The binder covers a patch on the cryptic polo box 1 (CPB1) domain of the kinase PLK4 from Nematostella vectensis, where a helix bearing lysines and hydrophobic side chains lies beside a polar loop and its neighboring strands.

Target sequence: SLGELTEPLNAERLRPIRQKTRNAVVSITDEAEVCLEFLQQKGGQSIVTEVIRIASNGMKISVYQPSEAEKVLGSEPPLPPSAGNGSYLFPSLPSKYWKKYKYAAKFVQLVRKL

Starting nanobody (VHH): EVQLVESGGGLVQAGGSLRLFCAASGFTFSDPLDAWLRQAPGKRREWVATINKRGDTDYADSVKDRFTISRDNAKNTVSLQMNSLKPEDTAIYFCARGEDFGLDVGDFLFDYWGQGTQVTVSS

The two are predicted to dock like this:
């Protein structure tokens, strides 16, 4: 549960990094936001089906599906659409996103130790 | 405090078999992900195999169908059966443990590492 994670993650001052795993891309942006892009393979292309974008202080979490124009995996995380995305504060993050947030928090911890 | 200790490494001829063991002690995650990784001289460390709490396994393409990861929960040990060994399997093998987030995304998120055990496959 998120109760095991008592503080929000903090990615401030970390340098940008972008790592593709089997079914996702995990990254820290130029603005020190942490992004998880979840992937499916369709027609020989990697398609981003969901993005979780976490502010550098860990407090604001945006969850969205990229637009059709931005869903093919690129060099940067897709931007949120103008409407229809979820936005949450850390204390109110729905439980279905807790494991994803914890993963992002662990990634930040390990990157900071490098 | 978590400790991971590898054993079972050694010298083996190509085509042979070897079994590695990793003994874990101490408290860890309620939902652990265990892995074997390897590092050949002059190369980056690479992932070999993983096993989660439920016994779901995954393998790097280079070792698929030759290597088998397994875990004995009663003994808190993880093993790697290596068959049909090739000279390119020569490396230091490390066991590692981290949290299983239930996401099929996570390379490189291991908190605990063993010291490594040398495997040398001669031709």
């Amino acid at each position: 549960s998120l109760g095991e994670l008592t503080e929000p993650l903090n990615a401030e001052r970390l340098r940008p990094i972008r790592q593709k795993t089997r079914n996702a891309v995990v990254s820290i942006t130029d603005e020190a936001e942490v992004c998880l892009e979840f992937l499916q393979q369709k027609g020989g292309q990697s398609i981003v089906t969901e993005v979780i974008r976490i502010a550098s202080n860990g407090m604001k979490i945006s969850v969205y599906q990229p637009s059709e124009a931005e869903k093919v995996l690129g060099s940067e995380p897709p931007l949120p659409p103008s409407a229809g995305n979820g936005s949450y504060l850390f204390p109110s993050l729905p439980s279905k996103y807790w494991k994803k947030y914890k993963y992002a928090a662990k990634f930040v911890q390990l990157v900071r130790k490098l | 405090e978590v400790q991971l200790v590898e054993s079972g490494g050694g010298l083996v001829q190509a085509g042979g078999s070897l079994r590695l063991f990793c003994a874990a002690s101490g408290f860890t995650f309620s939902d652990p992900l265990d892995a074997w990784l390897r590092q050949a001289p002059g190369k980056r460390r690479e992932w070999v195999a993983t096993i989660n709490k439920r016994g779901d396994t995954d393998y790097a393409d280079s070792v698929k169908d030759r290597f088998t990861i397994s875990r004995d929960n009663a003994k808190n040990t993880v093993s790697l059966q290596m068959n049909s060994l090739k000279p390119e399997d020569t490396a230091i093998y490390f066991c590692a443990r981290g949290e299983d987030f239930g996401l099929d995304v996570g390379d490189f998120l291991f908190d605990y590492w063993g010291q490594g055990t040398q495997v040398t496959v001669s031709s």

Residues are numbered sequentially along each chain, not by an antibody scheme. Every complex described here is a prediction, and effects on binding are computed from its interface rather than measured.

## Trial 1: L109→D

What happens when L109→D puts a negative charge into the binder's CDR3?

Result: The design is predicted to bind far worse. Leucine rests against target Y103, K106, F107 and L110, whereas the aspartate variant cannot be placed reliably. A charge probably suits this largely hydrophobic patch poorly, and the starting design remains the current lead.

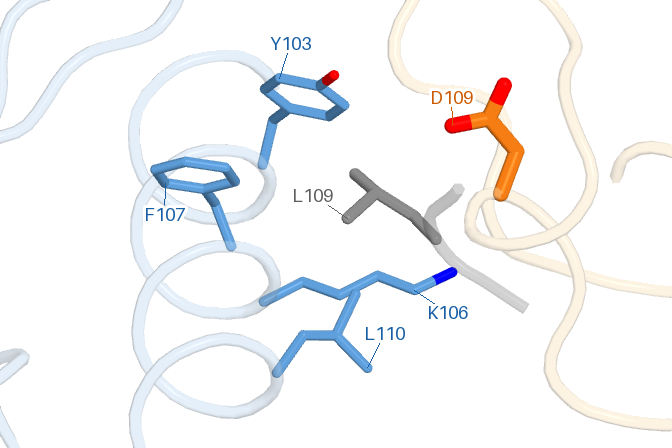
L109→D with target Y103, K106, F107 and L110, showing the old side chain in gray, the new in orange and target residues in blue. The close-ups each come from a single predicted structure, whose polar contacts are dashed; a bond that most other predictions lack is treated as absent in the text.

## Trial 2: D104→G

How does removing a CDR3 side chain with D104→G affect binding?

Result: The change is predicted to be neutral and is not kept. Aspartate forms a salt bridge with target R22 and hydrogen bonds with N23, while glycine only grazes N23. Binder V105 picks up contacts with both residues, which may compensate.

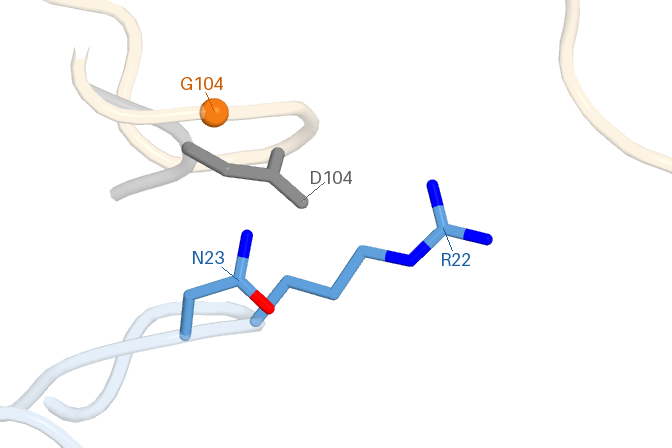
D104→G beside target R22 and N23.

## Trial 3: F101→Y

Does adding a hydroxyl to a CDR3 ring, F101→Y, make a difference?

Result: Predicted binding is about the same. Either ring lies against K102, Y103 and K106 on the target helix, and the hydroxyl appears to add little. F101 stays.

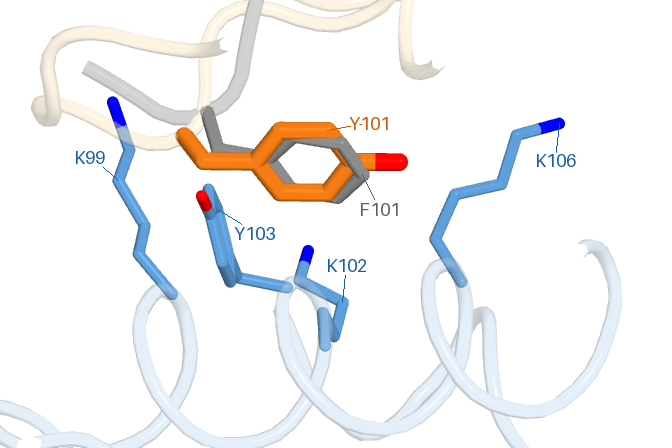
F101→Y with target K99, K102, Y103 and K106.

## Trial 4: V105→H and D107→V

What comes of pairing V105→H with D107→V in CDR3?

Result: Affinity is expected to stay much as it is. V105 hydrogen bonds through its backbone to target T21 and nestles against A24 and Y103, but histidine only brushes T21. Valine at binder position 107 gives up the aspartate's faint contact with the target. New contacts elsewhere, including framework W47 against target R22, may offset these losses. Neither change is kept.

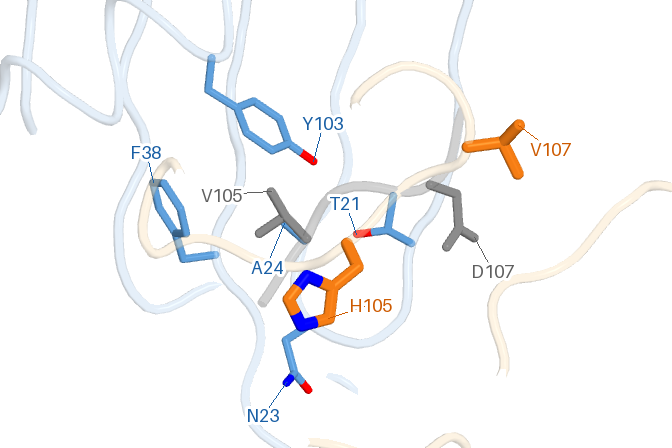
V105→H and D107→V with target T21, N23, A24, F38 and Y103.

## Trial 5: D58→Y and V105→S

How does the binder fare with D58→Y in CDR2 and V105→S in CDR3?

Result: It is expected to be a weaker binder, and both changes are dropped. The pair removes the charge that meets target R22 and the hydrophobic side chain against target A24 and Y103. Either loss could matter, but they are not tested separately and the new pose is uncertain.

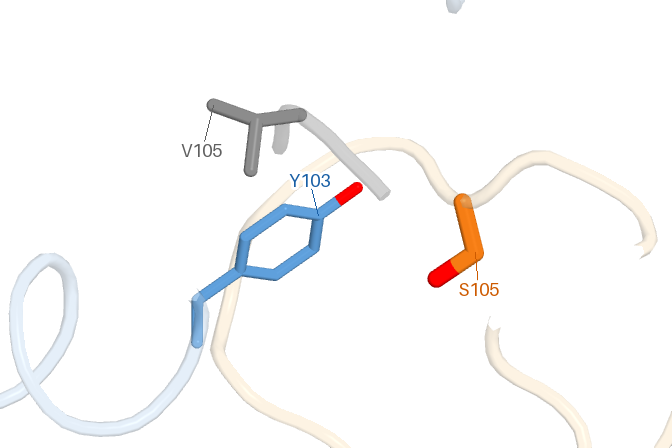
V105→S near target Y103, with the old binder overlaid on the new pose.

## Trial 6: L109→V

What does a shorter hydrophobic side chain, L109→V, do in CDR3?

Result: The prediction is neutral, so the current lead stands. Valine keeps the contact with target Y103 but no longer reaches K106, F107 or L110. Leucine's longer reach along the helix therefore seems dispensable.

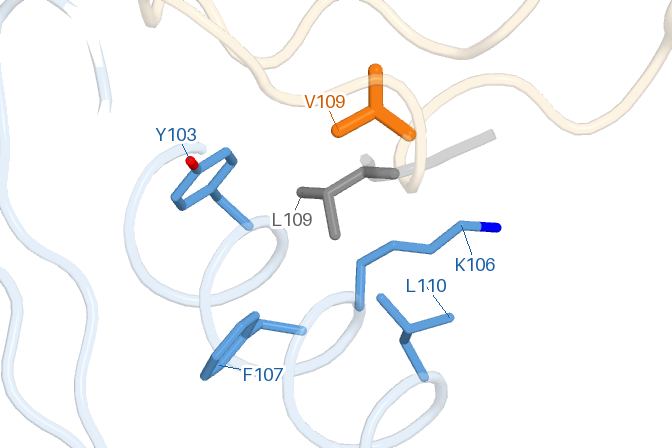
L109→V with target Y103, K106, F107 and L110.

## Trial 7: L103→F and G106→A

What follows when L103→F and G106→A enlarge two CDR3 residues?

Result: The design is predicted to bind far better and becomes the current lead. Leucine touches target K100 and Y103. Phenylalanine keeps these, extends to F38 and K99, and adds a backbone hydrogen bond to N23. Alanine meets target T21, where glycine has no stable contact.

The larger ring plausibly fills the space among the target's aromatic rings and lysine stems more fully, although this trial cannot divide the credit between the changes. The gain comes even as binder D104 loses its salt bridge to target R22.

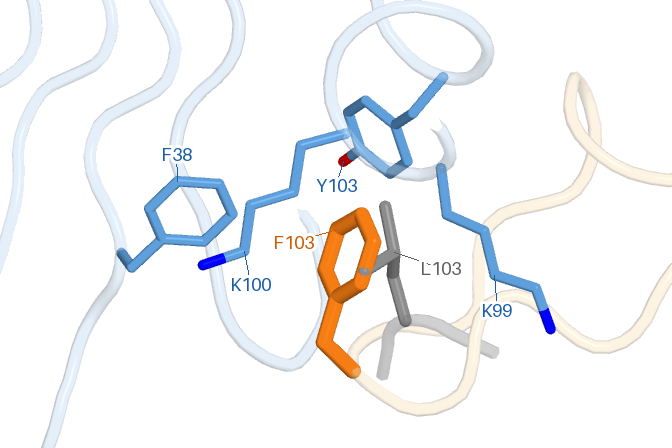
L103→F among target F38, K99, K100 and Y103.

## Trial 8: L109→A

How does the current lead respond when L109→A trims this side chain to a methyl group?

Result: The change is expected to enhance affinity and is carried forward. In this background leucine leans only on target Y103, and alanine does likewise. Binder V105 also gains a hydrogen bond between its backbone and that of target R22, suggesting that less bulk lets CDR3 settle against the target loop.

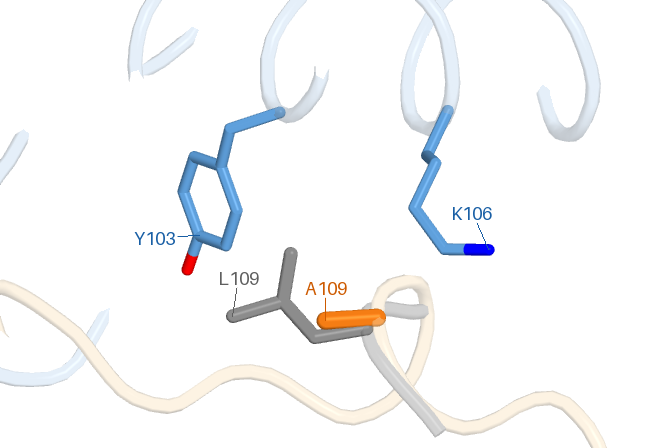
L109→A beside target Y103 and K106.

## Trial 9: F103→G

What is the effect of removing the binder's ring with F103→G?

Result: The change is predicted to be strongly deleterious, so F103 stays. The packing against target F38, K99, K100 and Y103 disappears, and glycine's backbone bonds to R22 in place of N23. Binder F101 also loses contact with target K99 and K102, so the ring may help position its neighbors.

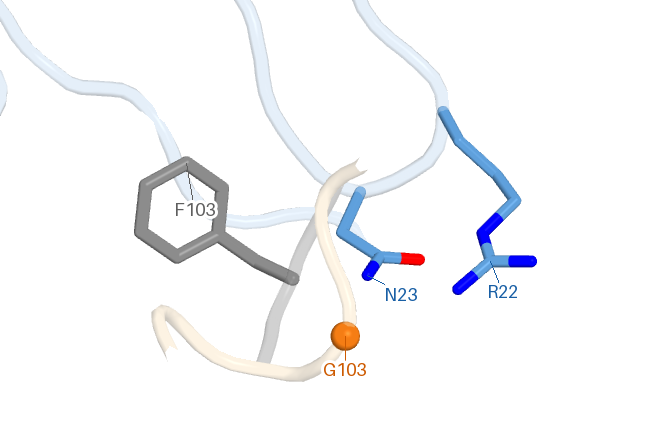
F103→G near target R22 and N23, with the old binder overlaid on the new pose.

## Trial 10: D100→W

What happens when D100→W replaces a small CDR3 acid with a bulky aromatic?

Result: This is expected to be a much weaker binder, and D100 is retained. Both residues hydrogen bond through the backbone to target K99, so that contact does not explain the drop. Binder F103 loses contact with target N23 and K99, but the cause remains unclear.

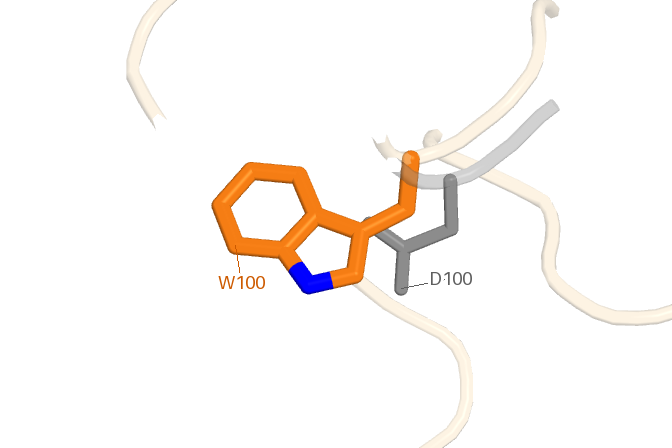
D100→W, with no target residue close enough to be drawn.

## Trial 11: F103→L

What does restoring leucine with F103→L do while binder A106 and A109 remain?

Result: It is expected to reduce affinity sharply and is not kept. Leucine still touches target K100 and Y103 but misses F38 and K99, and the backbone bond to N23 is gone. This isolates the value of phenylalanine in the current lead: a smaller, branched hydrophobic side chain does not replace it.

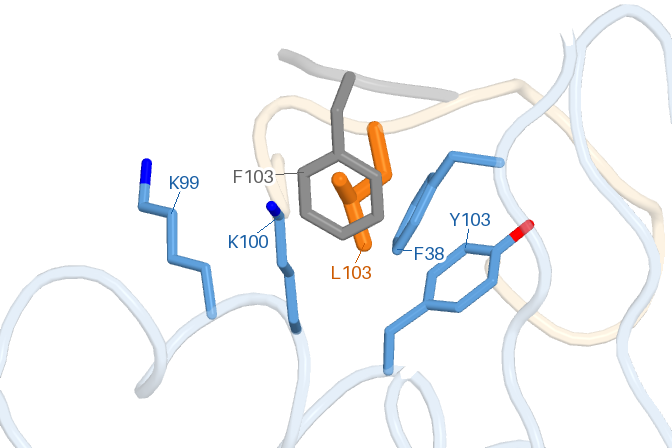
F103→L among target F38, K99, K100 and Y103.

## Trial 12: R54→D and F103→G

How does a CDR2 charge reversal, R54→D, combine with F103→G?

Result: The design is predicted to bind far worse, leaving the current lead in place. Binder position 54 has no lasting target contact with either charge. Glycine keeps the backbone bond to target N23 this time but loses all the ring's packing. Since F103→G alone is similarly costly, the missing ring is the likely cause.

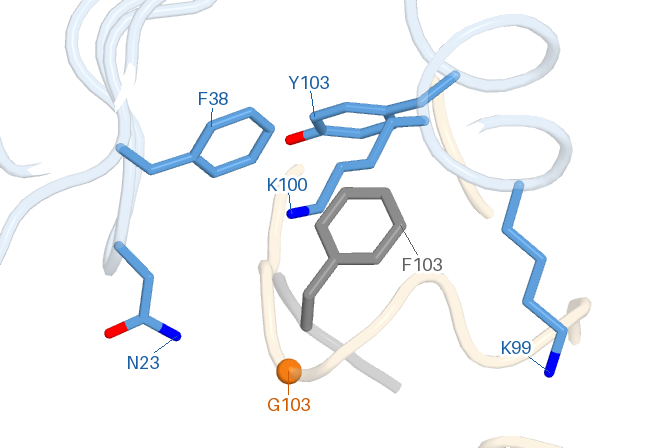
F103→G with target N23, F38, K99, K100 and Y103.

## Trial 13: D100→Y

Does placing tyrosine in CDR3 with D100→Y alter binding?

Result: The change is predicted to be neutral and is left out. The backbone bond to target K99 persists. Binder F103 loses its bond to target N23, while binder D104 regains its salt bridge with target R22. Both shifts also occur with tryptophan, so they do not explain why tyrosine is tolerated.

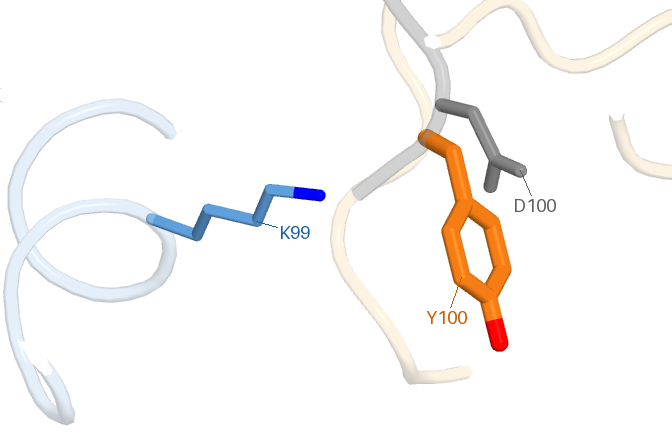
D100→Y beside target K99.

## Trial 14: P32→Y

What comes of exchanging a CDR1 proline for tyrosine, P32→Y?

Result: The change is predicted to be beneficial and is kept. Neither residue consistently touches the target, so the effect is probably indirect, perhaps through altered loop shape. Binder D104 gains contacts with target T21 and R22, and binder V105 with target Y103, while binder F103 loses those with target N23 and K99.

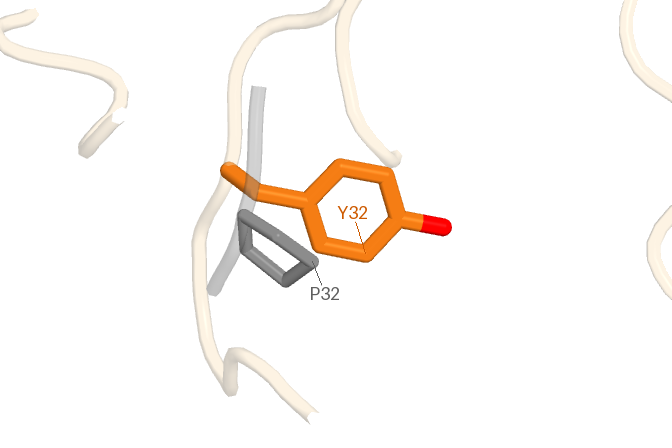
P32→Y, with no target residue close enough to be drawn.

## The final design

The best design overall carries P32→Y, L103→F, G106→A and L109→A. It is predicted to bind far better than the start, and its interface is modelled with confidence.

Final sequence: EVQLVESGGGLVQAGGSLRLFCAASGFTFSDYLDAWLRQAPGKRREWVATINKRGDTDYADSVKDRFTISRDNAKNTVSLQMNSLKPEDTAIYFCARGEDFGFDVADFAFDYWGQGTQVTVSS

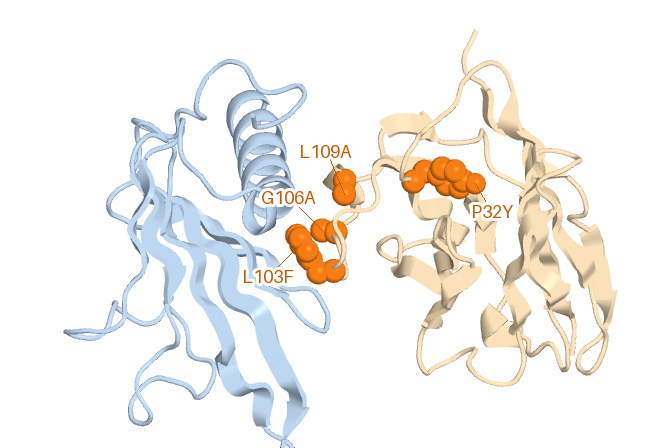
The final complex, with the target in pale blue, the binder in pale orange and the side chains that differ from the start as orange spheres.

What does this target want from a binder?

The predictions favor a hydrophobic CDR3 surface gathered around target Y103, built from binder F101, F103, V105, F108 and A109. The clearest preference is for phenylalanine at binder position 103, where it reaches target F38. Binder position 101 accepts phenylalanine or tyrosine, and 109 does best with a small nonpolar side chain. Tyrosine at 32 seems to help indirectly, while F108 is never varied and A106 is never tested alone.

Polar contacts surround this core. Binder D31, D58, E99 and D111 pair with target K99, R22, K102 and K106, respectively. Binder D104 hydrogen bonds to the target's T21–N23 loop, although glycine is tolerated there in the starting design.

In the binder, the predictions argue against glycine or leucine at 103, aspartate at 109, tryptophan at 100, and D58→Y combined with V105→S.